Engineer: Which part of the target does the binder cover, and what are we starting from?

Analyst: It covers a mostly helical face of the HTH tetR-type domain-containing protein from Vibrio. One helical stretch offers Thr120, Lys121, Glu124, Leu125 and His128: polar and charged groups with a greasy patch among them. Beyond a loop at Asn134, a second stretch presents Leu136, Gln137 and Asp140. The binder is a nanobody. Structures and outcomes alike are computed, so every change in binding described here is a prediction, not a measurement.

Engineer: These are the two chains, each numbered sequentially from its first residue.

Target: MARITQQQKEENKANYNALIVKIFLAEGWSSVTYDRLAKETGLRKSTLQGYYPSNSDFAVALKGKIFPIIAATLDFSSKDTFIQSWERGLSQTEFSMVIRMFIANAAMKESHPQTKAGVTKLIELVAHKLPEENALQLIDSVMGTSVIKLLFAD

Starting nanobody: QVQLQESGGGLVQAGGSLRLSCAASGNTSSILLTGWYRQAPGKEREFVASIGITGLIFYADSVKGRFTISRDNAKNTVYLQMNSLKPEDTAVYYCAVKSFRLSGSISLKDYWGQGTQVTVSS

In silico complex, binder last:
């Protein structure tokens, strides 16, 4: 492995992280695979495993990328506008992929720390922005709606 | 199941500084966010600042730039550093937490401290 500097390795990983985010937001988490990344980058899977030793390491690429999408989609003017913006967001590709990821991760025996942190941060934001509401109850409600809507969406 | 103890209040001259402490005990691992609130005589209680477990921080506009909220996890203590104090900052300052409850129905529950007096003389 001749002469990949630490700086070059960090730059490469940043580029691969951006690719992971792009694939995820467009196609969903199941499309983020070593095979897909190898195809898109022209790299061997063994080279990619040097950056991402396991599938769970792909999720680190999402750090700091998910919350801005959620915040940009939601309208915190009132309880009603929050619910309406959430439901409208479920018809938008990027927001729906984030919510699908939260639901899928919650169904796993052990949840990913990045997903847990993201949901926790959302609850904190709701608690601050809608202080007269029970933030956890509100999130429970829209997450339940999300499960039903996504199951019956064509 | 969370008990809060405020300290650090007192009398200070305008332009001075105080640091309030809110020490939490009991089920502190369930705390989602900690806030400071204040109530001046004859006025309604108002929000001052908050810090969440993920590090998300908010300030009221009236204190932004003068007050700093911080947390020492080892001591289960949240601090409010109050600089450039004005007579208008005179109030009883309350610490409050929203705590995550997972036993039984999932909920957020509020716990309040007793309050500490801050008096800013001109």
């Amino acid at each position: 492995m001749a002469r990949i500097t630490q700086q070059q390795k960090e730059e490469n990983k940043a580029n691969y992280n951006a690719l992971i985010v792009k694939i995820f937001l467009a196609e969903g988490w199941s499309s983020v695979t070593y095979d897909r990344l190898a195809k898109e980058t022209g790299l061997r899977k063994s080279t990619l495993q040097g950056y991402y030793p396991s599938n769970s390491d792909f999720a680190v690429a999402l750090k700091g990328k998910i919350f801005p999408i959620i915040a940009a989609t939601l309208d915190f003017s009132s309880k009603d506008t929050f619910i309406q913006s959430w439901e409208r967001g479920l018809s938008q590709t990027e927001f729906s992929m984030v919510i699908r990821m939260f639901i899928a991760n919650a169904a796993m025996k052990e949840s990913h720390p990045q997903t847990k942190a993201g949901v926790t941060k959302l609850i904190e934001l709701v608690a601050h922005k809608l202080p007269e509401e029970n933030a956890l109850q509100l999130i429970d409600s829209v997450m339940g709606t999300s499960v039903i809507k996504l199951l019956f969406a064509d | 199941q969370v008990q809060l103890q405020e300290s650090g209040g007192g009398l200070v001259q305008a332009g001075g500084s105080l640091r309030l402490s809110c020490a939490a005990s009991g089920n502190t691992s369930s705390i989602l966010l900690t806030g400071w609130y204040r109530q001046a005589p004859g006025k309604e209680r108002e929000f001052v600042a908050s810090i969440g477990i993920t590090g998300l921080i908010f300030y009221a506009d009236s204190v932004k730039g003068r007050f700093t909220i911080s947390r020492d996890n080892a001591k289960n203590t949240v601090y409010l550093q109050m600089n450039s104090l004005k007579p208008e900052d005179t109030a009883v300052y309350y610490c409050a937490v929203k705590s995550f409850r997972l036993s039984g129905s999932i909920s957020l529950k509020d716990y309040w401290g007793q309050g500490t007096q801050v008096t800013v003389s001109s």

Analyst: In the starting model, the binder's CDR2 does much of the work. Its Thr54 packs against target Thr120, Lys121 and Glu124 and hydrogen-bonds to Glu124, while Leu56 and Phe58 cover Leu125. In CDR3, Phe100, Ile106 and Leu108 gather on Leu136. That design is the first baseline.

Engineer: Take L33M + F100Y, one substitution in CDR1 and one in CDR3. Is this variant an improvement over the baseline for binding the target?

Analyst: Leu33 only grazes target Glu124 and Ala127, while Phe100 packs on Leu136. Yes, an improvement, and a large one by prediction. Met33 now packs on Glu124, whereas Tyr100 merely brushes Leu136. Nearby, Leu108 gains a backbone hydrogen bond to Asn134 and packing on Ala135. Methionine's longer, flexible side chain may help, but the two substitutions arrive together and can't be credited separately. Both carry forward into the new baseline.

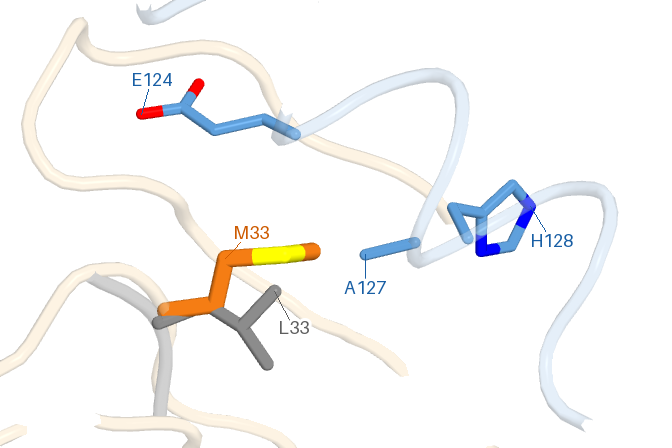
Close-up of L33M near target residues Glu124, Ala127 and His128, with the old side chain gray, the new one orange and the target's residues blue. Each close-up shows one of several predicted models, with close polar atoms joined by dashes; the description keeps to bonds found in a majority of the models.

Engineer: Next is T54S + F58D, both in CDR2. How does this variant bind the target compared with the baseline?

Analyst: Thr54 packs on Thr120, Lys121 and Glu124 and hydrogen-bonds to Glu124 through both backbone and side chain. Phe58 packs on Leu125 and His128. The variant is predicted to bind much more weakly, and the model finds no reliable placement for it, so there are no new contacts to read. A likely contributor is F58D, which puts a negative charge where an aromatic ring covered Leu125. The baseline stays.

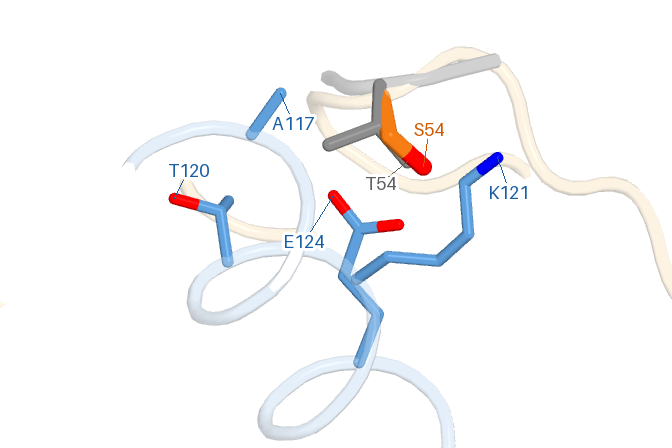
Close-up of T54S, laid onto the earlier design's pose, with target residues Ala117, Thr120, Lys121 and Glu124.

Engineer: Now L32V + I53W, in CDR1 and CDR2. Is binding lost?

Analyst: Leu32 packs on Ile123 and Glu124; Ile53 makes a backbone hydrogen bond to Glu124. Yes, binding is expected to decline, and by a wide margin. No dependable interface is modelled. One substitution shrinks a side chain and the other greatly enlarges one, so a poorer fit is plausible, though the pair can't be untangled. Neither is kept.

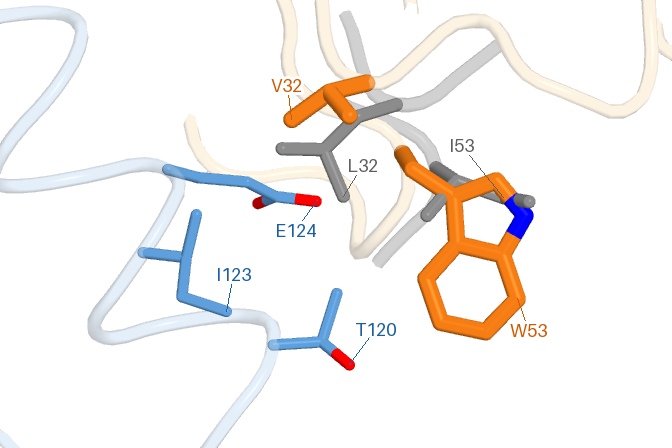
Close-up of L32V and I53W with target residues Thr120, Ile123 and Glu124.

Engineer: Consider S50H + G52Y, again in CDR2. Is the variant's binding stronger or weaker?

Analyst: Both original residues sit at the edge of contact, Ser50 beside His128 and Gly52 beside Glu124. Weaker, and the predicted drop is large. The model can't settle on a binding arrangement. Two small residues become bulky ones, so crowding is a reasonable inference. The baseline is unchanged.

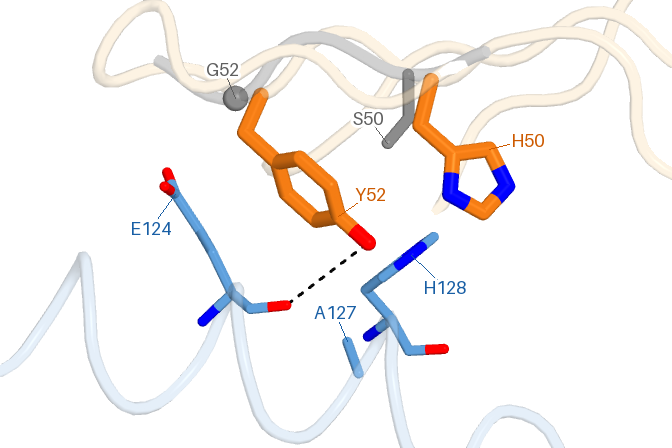
Close-up of G52Y and S50H with target residues Glu124, Ala127 and His128.

Engineer: In CDR3, S105R + I106P. Is this variant an improvement over the baseline?

Analyst: Ser105 has no steady contact with the target. Ile106 packs on Leu136 and makes a backbone hydrogen bond to Gln137. Yes, a plain improvement is predicted. The Arg105 side chain hydrogen-bonds to the backbone of Gln137, packs on that residue and forms a salt bridge with Asp140. Pro106 keeps the Leu136 packing but loses the backbone hydrogen bond. Ile53 gains packing on Thr120, while Leu32 slackens against Ile123 and Glu124. Arginine's positive charge suits Asp140, though the proline's share is unknown. Both substitutions join the baseline.

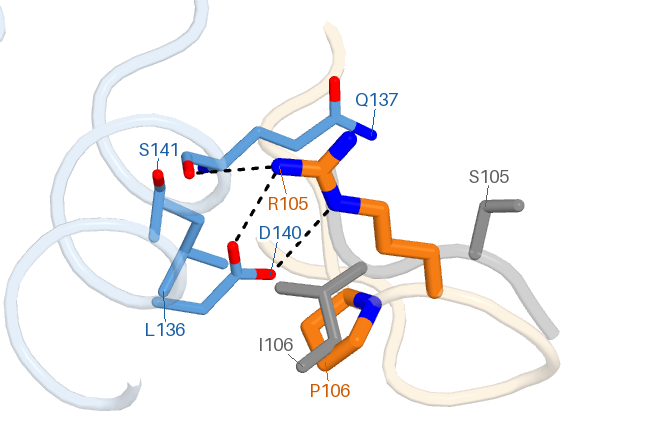
Close-up of I106P and S105R with target residues Leu136, Gln137, Asp140 and Ser141.

Engineer: Then G52Y + Y100H. How does it bind compared with the baseline?

Analyst: Gly52 just touches Glu124, and Tyr100 just touches Leu136. The variant is predicted to bind far more weakly, with no trustworthy interface. Tyrosine's bulk at position 52 may again be hard to fit, but Y100H changes too, so the cause stays open. The baseline holds.

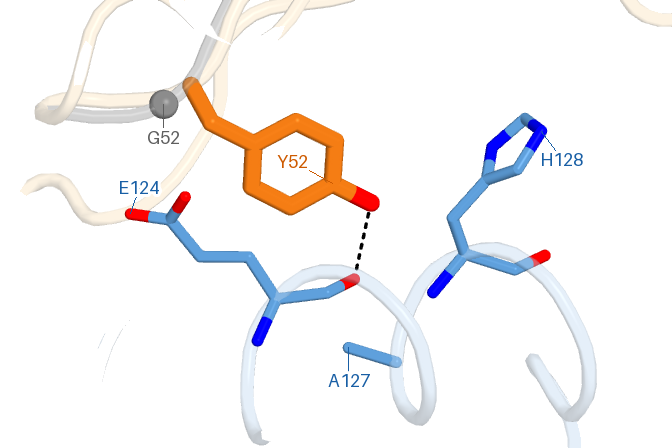
Close-up of G52Y with target residues Glu124, Ala127 and His128.

Engineer: What about T54Y + R105E? Is binding lost?

Analyst: Thr54 has its packing and paired hydrogen bonds at Glu124; Arg105 has its contacts with Gln137 and Asp140. Yes, a large decline is predicted. This time the interface can be read: Tyr54 packs on Lys116, Ala117, Thr120 and Lys121, but both hydrogen bonds to Glu124 are gone. Glu105 only skims Gln137, and Leu56 loses Glu124 and Leu125. Placing glutamate near Asp140 sets like charges close together, a probable penalty alongside the lost hydrogen bonds. Neither substitution is retained.

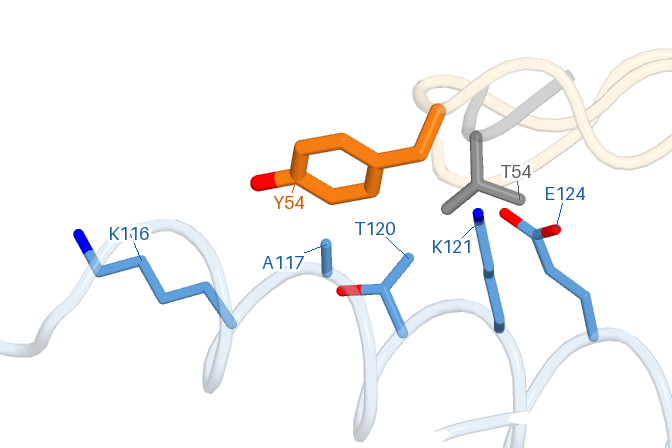
Close-up of T54Y with target residues Lys116, Ala117, Thr120, Lys121 and Glu124.

Engineer: I53P + F58V stays within CDR2. Stronger or weaker?

Analyst: Ile53 packs on Thr120 and has its backbone hydrogen bond to Glu124. Phe58 packs on Leu125 and His128. Weaker, by a large predicted margin, with no credible pose to examine. Valine is still greasy but smaller than phenylalanine and not aromatic, so it probably covers less of Leu125 and His128; proline's rigid backbone may also hurt. The baseline stands.

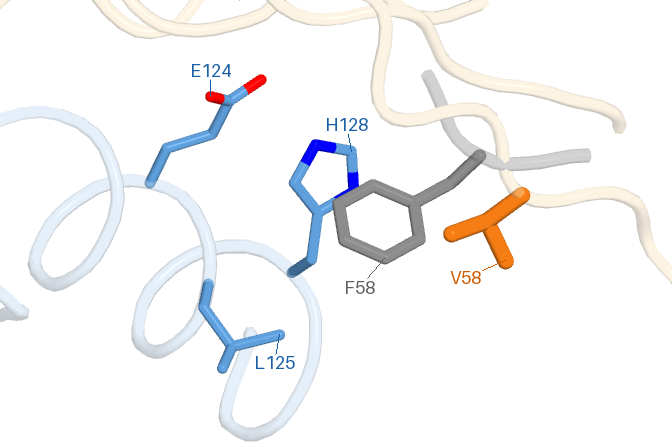
Close-up of F58V with target residues Glu124, Leu125 and His128.

Engineer: G52P + R105L next. Is that an improvement over the baseline?

Analyst: Gly52 lightly touches Glu124, while Arg105 holds Gln137 and Asp140. No, it's a big step backward in the predictions, and the modelled interface isn't dependable. Leucine can't form a salt bridge, and proline is far less flexible than glycine. Which matters more can't be told from this pair. The baseline is kept.

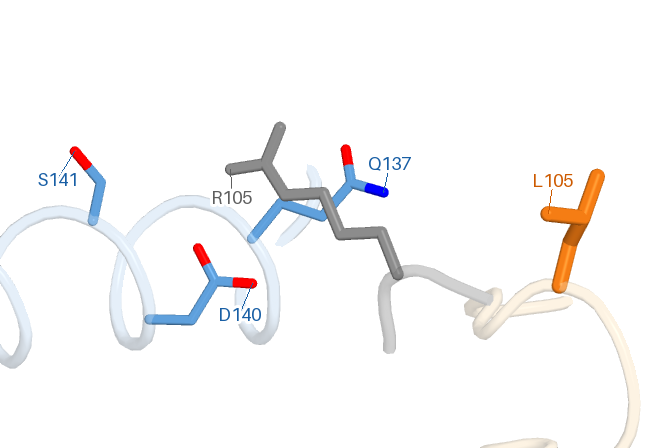
Close-up of R105L, laid onto the earlier design's pose, with target residues Gln137, Asp140 and Ser141.

Engineer: And G52Q + P106R? How does it bind compared with the baseline?

Analyst: Gly52 is in slight contact with Glu124, and Pro106 packs on Leu136. Binding is predicted to be much weaker, without a clear pose. Arginine brings a charge to a spot that sits against greasy Leu136, a likely mismatch, while glutamine adds bulk at 52. Neither is adopted.

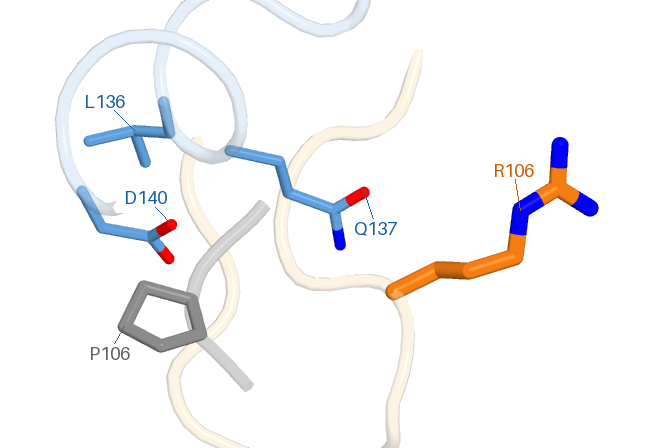
Close-up of P106R, laid onto the earlier design's pose, with target residues Leu136, Gln137 and Asp140.

Engineer: Two leucines become tyrosines in L56Y + L108Y. Is binding lost?

Analyst: Leu56 packs on Lys121, Glu124 and Leu125. Leu108 packs on Leu136 and makes a backbone hydrogen bond to Asn134. Yes, a large loss is predicted. Tyr56 keeps its old contacts and adds Phe67, but Tyr108 shifts to Asn134 and Ala135, giving up both the hydrogen bond and Leu136. Arg105 also lets go of Gln137. The larger, more polar tyrosine seems a poor substitute at 108, though the pairing leaves room for doubt. The baseline remains.

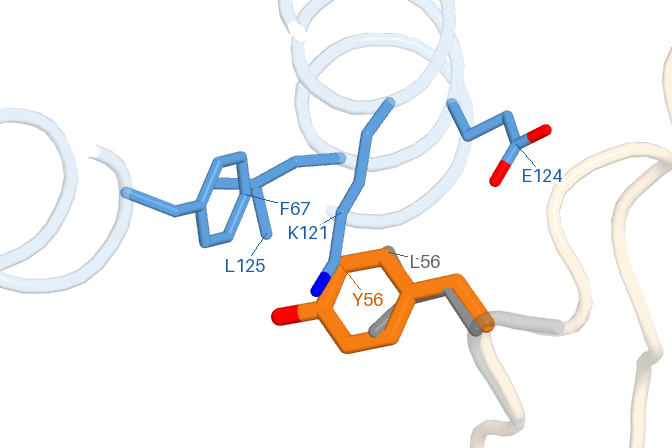
Close-up of L56Y with target residues Phe67, Lys121, Glu124 and Leu125.

Engineer: S107L + L108V changes neighbors in CDR3. Stronger or weaker?

Analyst: Ser107 packs on Gln137; Leu108 has its Leu136 packing and Asn134 hydrogen bond. Weaker, a plain drop by prediction. Val108 preserves both of those contacts, but Leu107 only grazes Asn134 and Leu136. Arg105 loses its hydrogen bond to Gln137 and its salt bridge with Asp140, while Leu32 regains packing on Ile123 and Glu124. Greasy leucine may suit the polar Gln137 side less well than serine. The baseline doesn't change.

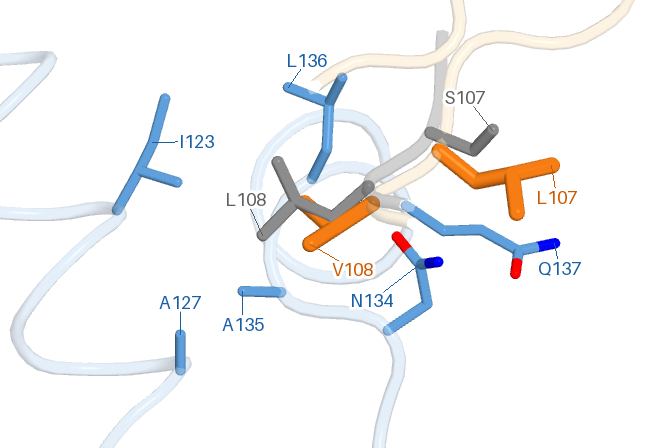
Close-up of L108V and S107L with target residues Ile123, Ala127, Asn134, Ala135, Leu136 and Gln137.

Engineer: Now K98V + R105H, also in CDR3. Is it an improvement over the baseline?

Analyst: Lys98 packs on Ala127, and Arg105 engages Gln137 and Asp140. No, it's predicted to be far worse, and no solid interface emerges. Valine is much shorter than lysine, so contact with Ala127 may suffer, but R105H could equally contribute. Both are dropped.

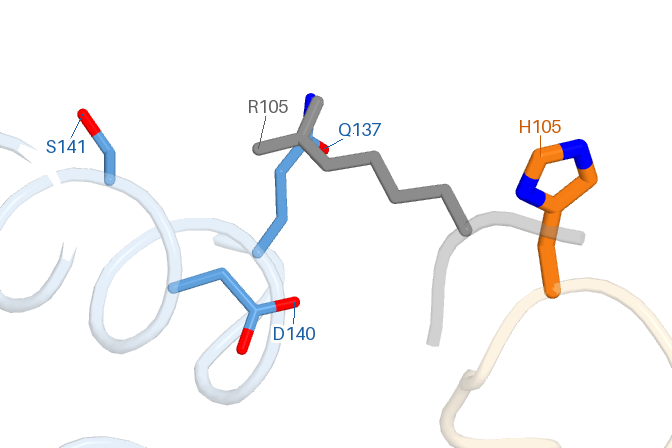
Close-up of R105H with target residues Gln137, Asp140 and Ser141.

Engineer: L32F + K98R keeps the general character at both positions. How does it bind compared with the baseline?

Analyst: Leu32 lightly touches Thr120, Ile123 and Glu124; Lys98 packs on Ala127. The variant is predicted to bind more weakly, a plain loss. Phe32 packs firmly on all three of its neighbors, yet Arg98 only skims Ala127, Pro131 and Glu133, and Leu56 loses Leu125. Arginine keeps the positive charge, so its different size and shape may be what disturbs the fit. The baseline stays put.

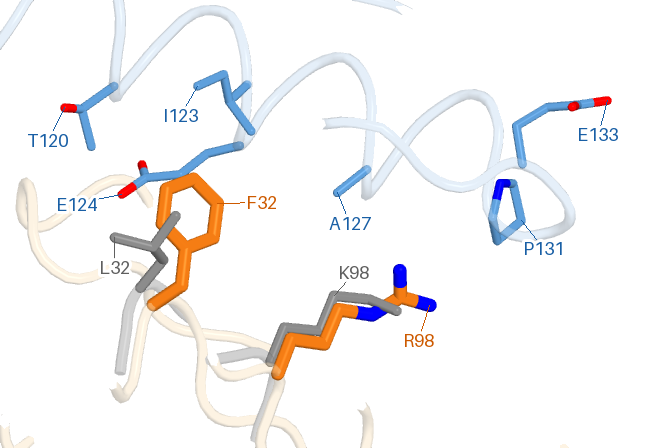
Close-up of L32F and K98R with target residues Thr120, Ile123, Glu124, Ala127, Pro131 and Glu133.

Engineer: T28I + R105P removes the arginine again. Is binding lost?

Analyst: Thr28 has no steady target contact, while Arg105 has the hydrogen bond, packing and salt bridge. No, binding is predicted to be preserved, about equal to the baseline. Ile28 still touches nothing steadily, and neither does Pro105. Ile53 loses Thr120, but Pro106 now packs on Asp140, which may offset some of what is lost. Without a gain, the baseline is left as it was.

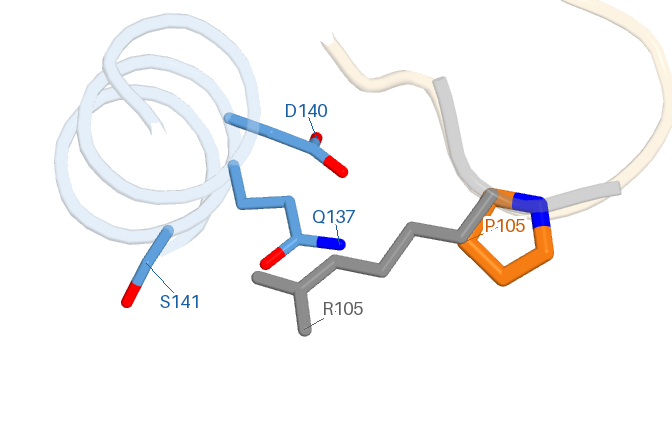
Close-up of R105P with target residues Gln137, Asp140 and Ser141.

Engineer: And G52K + R105Y: stronger or weaker?

Analyst: Gly52 barely meets Glu124, and Arg105 has its usual contacts. Weaker, with a large predicted drop and no reliable pose. Lysine's charge could in principle suit Glu124, so its length may be the problem at 52, though R105Y clouds the reading. The baseline is retained.

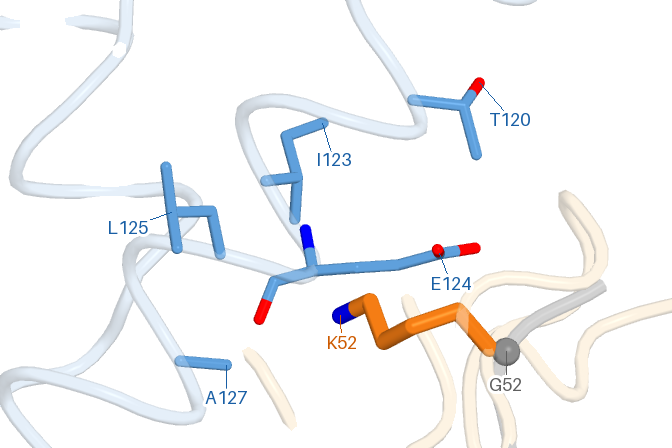
Close-up of G52K, laid onto the earlier design's pose, with target residues Thr120, Ile123, Glu124, Leu125 and Ala127.

Engineer: So which design comes out best overall?

Analyst: The one carrying L33M, F100Y, S105R and I106P, predicted to bind far better than the starting nanobody.

Best design: QVQLQESGGGLVQAGGSLRLSCAASGNTSSILMTGWYRQAPGKEREFVASIGITGLIFYADSVKGRFTISRDNAKNTVYLQMNSLKPEDTAVYYCAVKSYRLSGRPSLKDYWGQGTQVTVSS

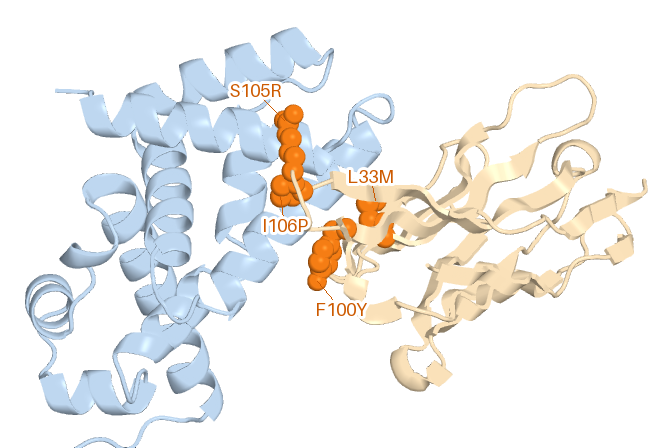
The whole final complex, with the target pale blue, the binder pale orange and the side chains that differ from the start shown as orange spheres.

Engineer: What does this target want from a binder?

Analyst: The predictions favor a CDR2 that stays close to the original. Thr54 suits Glu124 through its hydrogen bonds, and both serine and tyrosine there sit in losing pairs. Position 58 favors a large aromatic over Leu125 and His128, since aspartate and valine both accompany large losses. Ile53 and Leu56 also look worth keeping. Gly52 is best left small: tyrosine, proline, glutamine and lysine all fail there, though always beside another substitution.

In CDR3, greasy residues at 106 and 108 suit Leu136, and Lys98 suits Ala127. Arg105 fits Asp140 by charge, but it isn't clearly essential, because proline there comes out about even. Glutamate is the choice to avoid. In CDR1, Met33 belongs to a strongly favored pair, while fuller packing from Phe32 doesn't bring a gain. Since every variant changes two positions, these remain leanings to test one substitution at a time.